The binder covered a patch of the target made up of a short stretch of helix, the glycine-containing turn after it, and a loop leading into a strand, with a second loop at the edge. The target was an ASCH domain-containing protein from an unclassified Caudoviricetes virus, and the binder was a helical miniprotein of 91 residues.

Target sequence: MSKYRTVHTLKTLAPFYYAVMGGEKTFEIRKNDRQFQKGDLLVLDLYEPDAQTKNSVIRPVSIYCEVTWVLAGGQFGIEPGYAGLAIRNLVLQEFNELRGPF

Starting binder: SEEDEELEKALMKAIRRFLKKKLPKDPKRNEEVLKFGREEFRKFLKSSDKKPTDEQIVQFLVQLFAQQSKLSAEQMEELRKAVREVLKKVR

All structures and changes in binding described here were computed, and none was measured. Each mutant was built on, and compared with, the best design so far, called the parent. Substitutions always refer to the binder.

## Mutant 1: A73F

Ala73, in the binder's fourth helix, made no lasting contact with the target. With phenylalanine there, predicted binding was much weaker, and the parent was kept. The mutant could not be placed reliably on the target, and the contacts did not explain why.

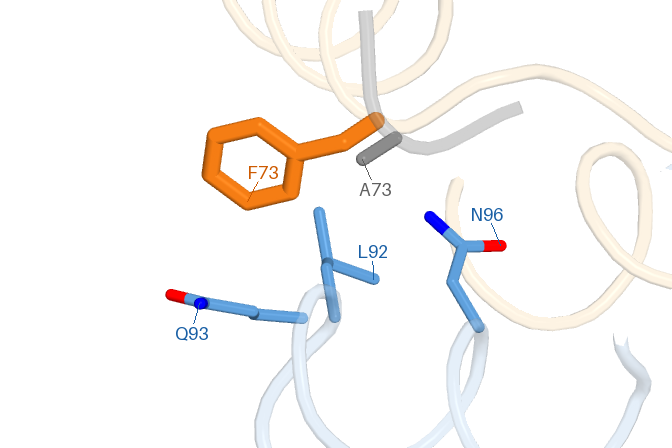
A73F near target Leu92, Gln93 and Asn96, with the old side chain gray, the new one orange and target residues blue. Each close-up shows one of several predicted models, with close polar atoms joined by dashes; the discussion ignores those that don't recur across predictions.

## Mutant 2: A66W/M76I

Ala66, in the third helix, had no regular partner, while Met76, in the fourth, lay against target Leu92. The double mutant was a far poorer predicted binder and was dropped. Its position on the target was uncertain. Either the bulky tryptophan or the branched isoleucine may have disturbed helix packing.

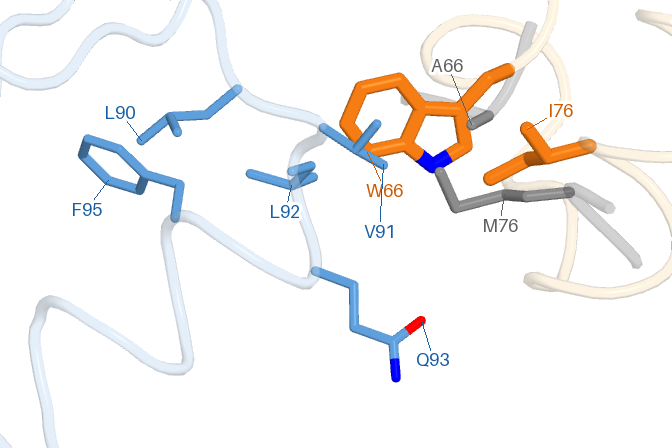
A66W/M76I beside target residues Leu90 to Gln93 and Phe95.

## Mutant 3: E32L/F60R

Glu32, in the second helix, only grazed target Ile58, and Phe60, in the third, rested on target Tyr18 and Met21. Predicted binding was sharply reduced, so neither substitution was kept. No dependable binding mode emerged. Placing a charge against that nonpolar surface was a plausible cause, though this pair alone could not establish it.

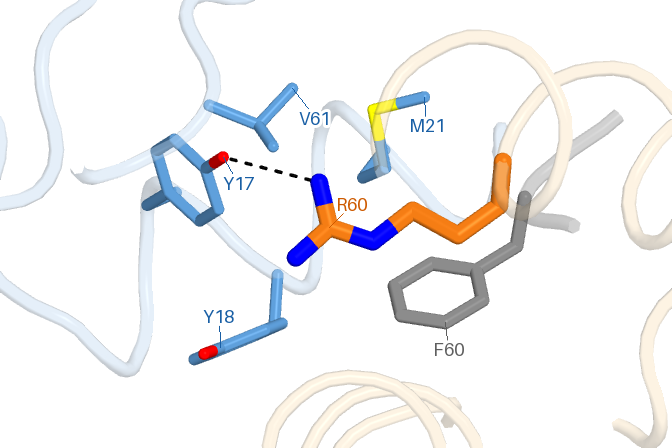
F60R with target Tyr17, Tyr18, Met21 and Val61.

## Mutant 4: Q68K

Gln68, in the third helix, hydrogen-bonded to the backbone of target Arg59 and touched target Val61. The lysine mutant was superior by the score and became the parent. Lys68 preserved those interactions and also reached target Ile58. Its long hydrocarbon stem probably suited the nonpolar side chains of this loop, while its amine could still donate a hydrogen bond.

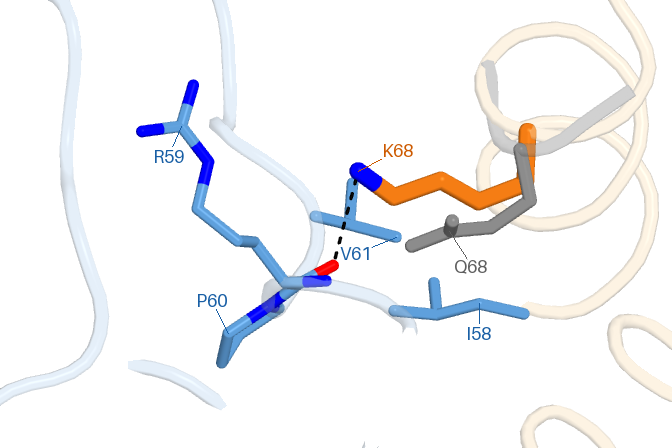
Q68K against target Ile58, Arg59, Pro60 and Val61.

## Mutant 5: Q56N/A73K

Gln56, in the third helix, sat against target Gly22, and Ala73 still lacked a partner. Predicted binding improved, and both substitutions were carried forward. Asn56 added a hydrogen bond to the Gly22 backbone, which a shorter amide may have met more easily, and Lys73 leaned on target Gln93. Either could have supplied the gain. Lysine's acceptance also suggested that length alone had not been phenylalanine's problem at position 73.

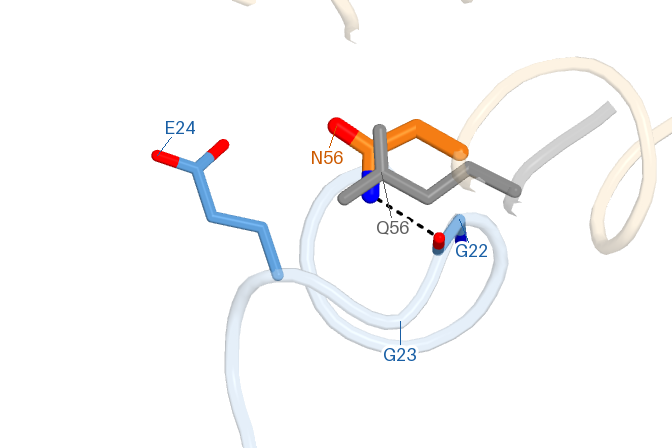
Q56N beside target Gly22, Gly23 and Glu24.

## Mutant 6: F36Q/Q59N

Phe36, in the second helix, covered target Ile58, Arg59 and Pro60. Gln59, in the third, hydrogen-bonded to the backbone of target Met21 and touched Gly22. This pair left predicted binding far weaker, and the parent stood. Gln36 reached only Ile58, while Asn59 bonded to the Gly22 backbone in place of Met21. The lost aromatic cover, the shifted bond or both may have been responsible.

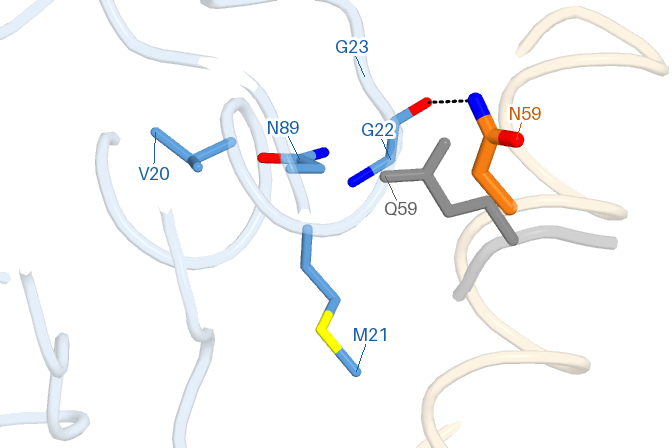
Q59N near target Val20, Met21, Gly22, Gly23 and Asn89.

## Mutant 7: E32L

This time Glu32, which brushed target Ile58, was replaced alone. Predicted binding was essentially unchanged, and the leucine was not adopted. Leu32 settled against Ile58, but binder Val33 lost that contact and binder Phe36 left target Arg59, so gains and losses may have cancelled. The result pointed to F60R as the likelier source of trouble in mutant 3.

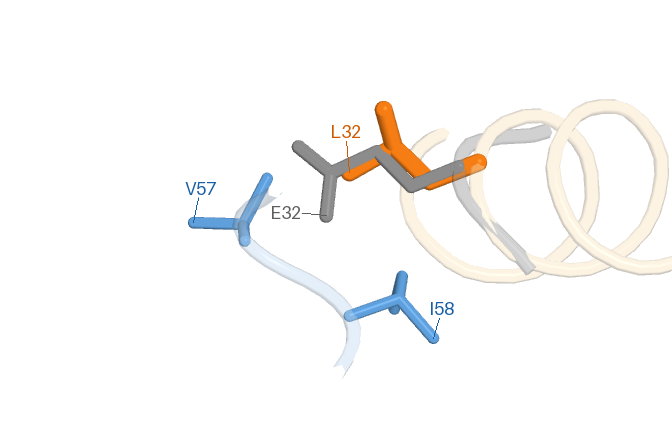
E32L next to target Val57 and Ile58.

## Mutant 8: E40R/D49N

Glu40, in the second helix, hydrogen-bonded to target Tyr18, whereas Asp49, in a loop, had no steady contact. The mutant was markedly inferior by the score and was set aside. Arg40 merely skimmed target Tyr18 and Leu46, and Asn49 found no partner. Binder Phe36 shifted from target Pro60 to Val61, and binder Leu64 lost Val61. Arginine cannot accept a hydrogen bond from a tyrosine hydroxyl as glutamate can, which made E40R the stronger suspect.

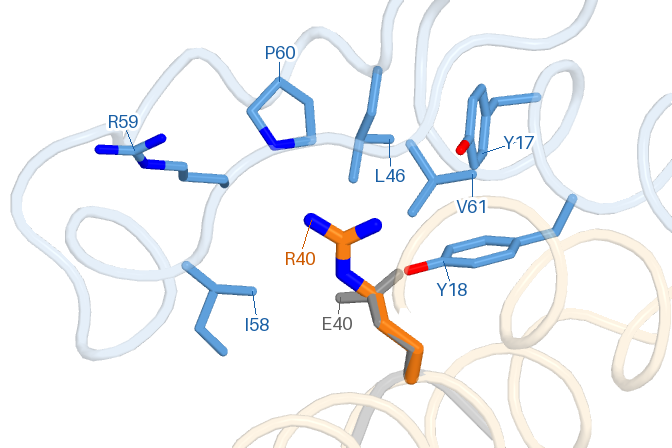
E40R with target Tyr18, Leu46 and the Ile58 to Val61 loop.

## Mutant 9: Q63K

In this parent, Gln63 of the third helix hydrogen-bonded to target Asn89. Lysine made little difference to predicted binding, and glutamine was retained. Lys63 lay along target Met21 and Ile63 and bonded to the backbone of target Leu90, while binder Gln67 picked up target Tyr64. One long hydrogen-bond donor apparently served as well as the other.

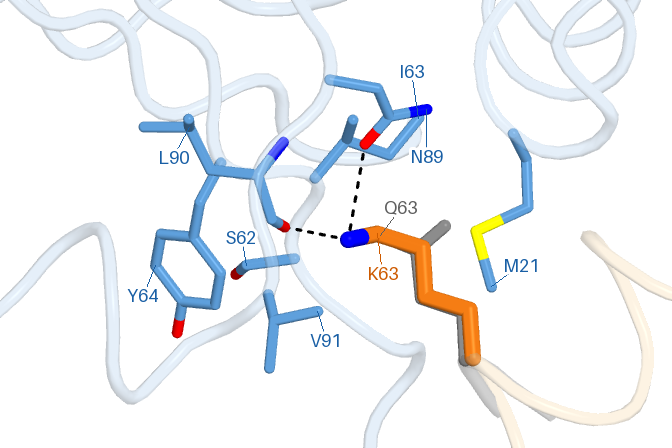
Q63K among target Met21, Ile63, Asn89 and Leu90.

## Mutant 10: M76F

Met76 rested against target Leu92 at the edge of the site. Phenylalanine gave a poorer predicted binder and was not kept. The ring spread across target Val91, Leu92 and Phe95, so broader contact did not bring a benefit. A flexible methionine may have fitted this edge with less strain.

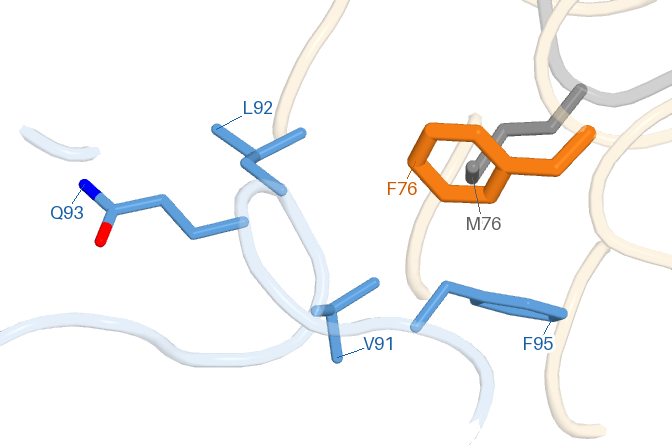
M76F against target Val91, Leu92, Gln93 and Phe95.

## Mutant 11: K68H

Lys68 lay on target Ile58 and Val61 and bonded to the Arg59 backbone. Predicted binding was reduced with histidine, so lysine stayed. His68 kept the packing but not the hydrogen bond, and binder Val33 and Leu64 lost touch with Ile58 and Val61, respectively. The short, rigid ring probably could not reach the backbone as glutamine and lysine had.

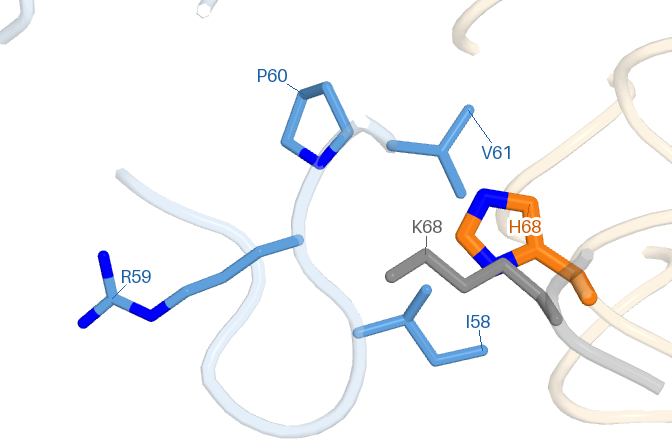
K68H beside target Ile58, Arg59, Pro60 and Val61.

## Mutant 12: L71I

Leu71, in the loop between the third and fourth helices, did not engage the target. The mutant was about level with the parent by the score and did not replace it. Ile71 also stayed clear, as might be expected for a conservative exchange outside the interface.

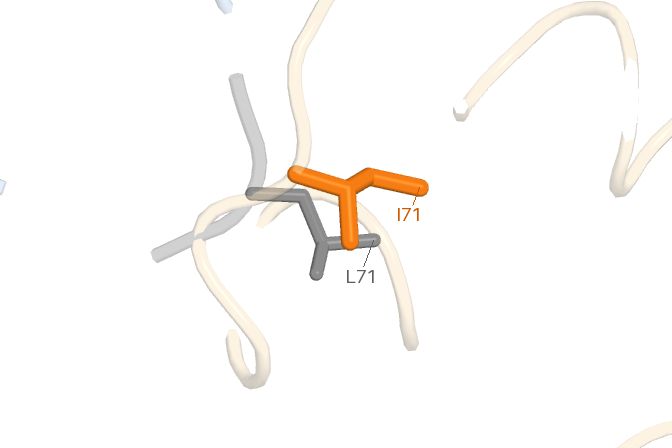
L71I, with no target residue near enough to be drawn.

## Mutant 13: E40D/Q67H

Glu40 bonded to target Tyr18. Gln67, in the third helix, touched target Val61 and Phe95 and bonded to the Ser62 backbone. Predicted binding became much weaker, and the pair was discarded. Asp40 scarcely reached Tyr18, and His67 met target Val61, Tyr64 and Leu92 without the backbone bond. Binder Phe36 also slipped off target Arg59 and Pro60. Keeping the charge at position 40 did not keep its hydrogen bond, suggesting that reach mattered, although either substitution could have caused the decline.

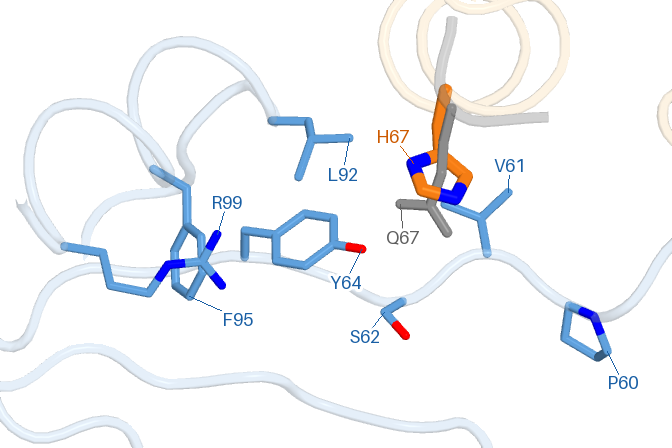
Q67H near target Val61, Ser62, Tyr64, Leu92 and Phe95.

## Mutant 14: K43R/Q63D

Lys43, in the second helix, lay on target Tyr18 and formed a salt bridge with target Glu48, while Gln63 bonded to target Asn89. The result was a much poorer predicted binder, leaving the parent in place. Arg43 maintained lysine's interactions, but Asp63 lost its hydrogen bond and only brushed target Met21 and Val91. Short and unable to donate as glutamine and lysine did, aspartate was the more probable cause.

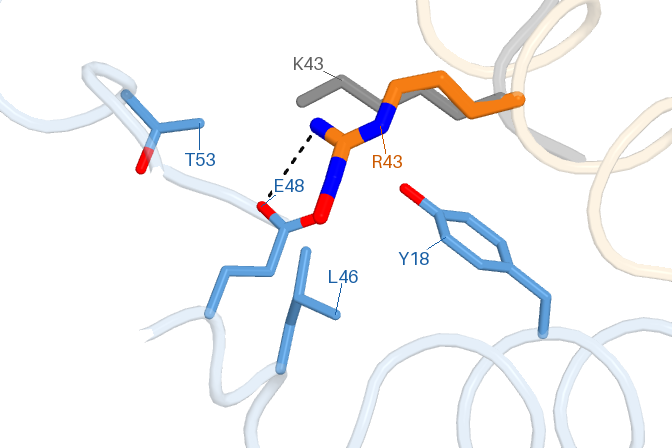
K43R with target Tyr18, Leu46, Glu48 and Thr53.

## Mutant 15: F60D

Phe60, seated on target Tyr18 and Met21, was now changed alone. Predicted binding fell steeply, and phenylalanine was retained. As with the arginine-containing mutant 3, no trustworthy complex was obtained. This spot seemed to need nonpolar bulk, since a charge of either sign would be costly to bury.

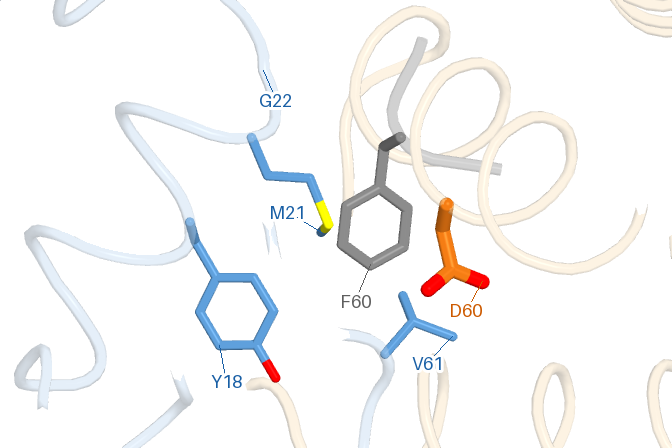
F60D facing target Tyr18, Met21, Gly22 and Val61.

## Mutant 16: F36Y/Q67R

Phe36 covered target Ile58, Arg59 and Pro60, and Gln67 touched target Val61 and Phe95 while bonding to the Ser62 backbone. Predicted binding was roughly unchanged, so the parent remained. Tyr36 lay over Ile58, Pro60 and Val61 and bonded to the Val61 backbone. Arg67 kept the Ser62 bond and exchanged Phe95 for target Tyr64. Binder Val33 lost Ile58 and binder Leu64 lost Val61, which may have offset the new bond.

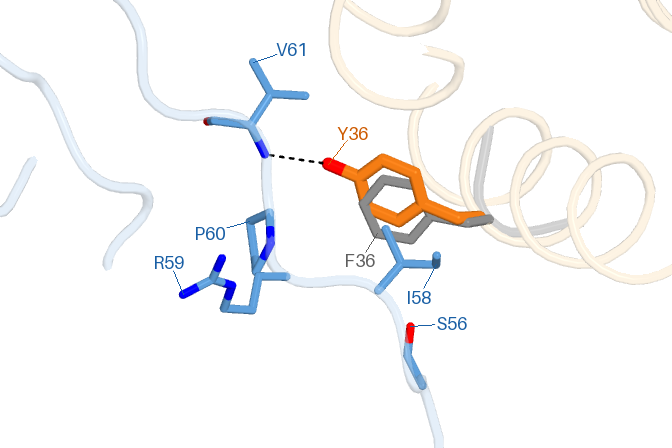
F36Y with target Ser56 and Ile58 to Val61.

## Mutant 17: F36Y/K70E

Phe36 again started on target Ile58, Arg59 and Pro60, and Lys70, in a loop, had no stable contact. Predicted binding was stronger, and this mutant became the parent. Tyr36 once more covered Ile58, Pro60 and Val61 and bonded to the Val61 backbone, while Glu70 found no partner. Binder Val33 left Ile58, but this time binder Leu64 held on to Val61. The tyrosine hydroxyl offered the clearest explanation, though tyrosine was never tested alone and the charge reversal may have contributed.

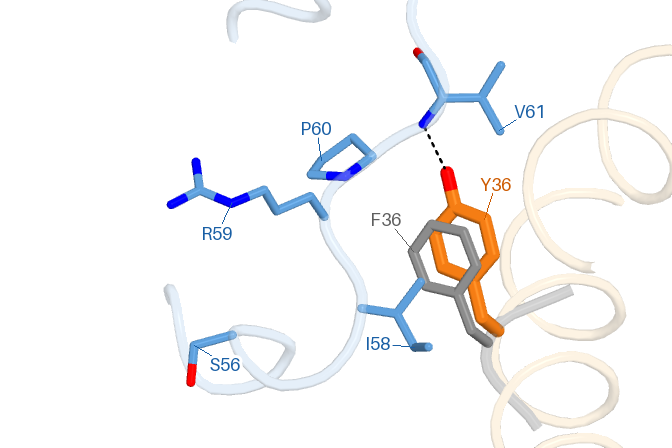
F36Y over target Ile58, Arg59, Pro60 and Val61.

## The best design and its interface

Mutant 17 was best overall, carrying F36Y/Q56N/Q68K/K70E/A73K relative to the start. It was a far better predicted binder than the starting design, and its interface was modelled with confidence.

Final binder: SEEDEELEKALMKAIRRFLKKKLPKDPKRNEEVLKYGREEFRKFLKSSDKKPTDENIVQFLVQLFAQKSELSKEQMEELRKAVREVLKKVR

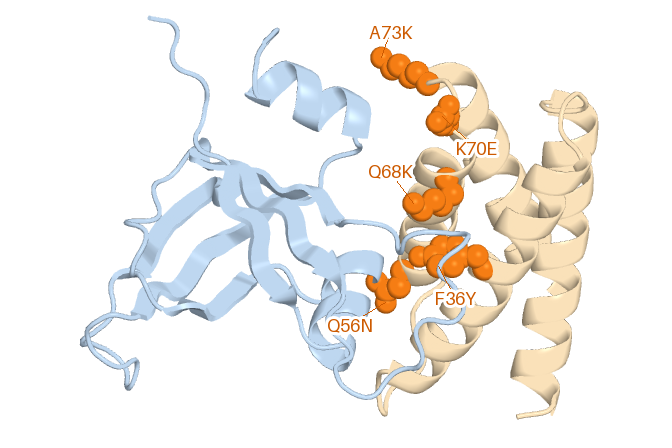
The final complex, with the target pale blue, the binder pale orange and side chains that differ from the start as orange spheres.

The predictions favored nonpolar cover over two parts of the target, ringed by hydrogen bonds. On the target's helix, binder Phe60 covered Tyr18 and Met21, while binder Lys43, Phe44 and Ser47 also surrounded Tyr18. Glutamate at binder position 40 had the reach to bond to that tyrosine, and binder Asn56 and Gln59 engaged the backbone of Gly22 and Met21, respectively.

On the target's Ile58 to Ser62 stretch, the predictions favored an aromatic ring at binder position 36, with tyrosine in the best design, and long donors at 67 and 68. These combined nonpolar packing with bonds to the target's backbone. Glutamine or lysine suited binder position 63, and methionine remained preferred at 76.

The predictions argued against a charge at binder position 60, histidine at 68, and phenylalanine at 73 or 76. Less certainly, because the evidence came from pairs, they disfavored losing the ring at 36, putting arginine at 40, or using shorter side chains at 40, 59, 63 and 67. Extra contact alone was a poor guide, and the designs that scored best kept their nonpolar cover together with side chains able to reach their hydrogen-bond partners.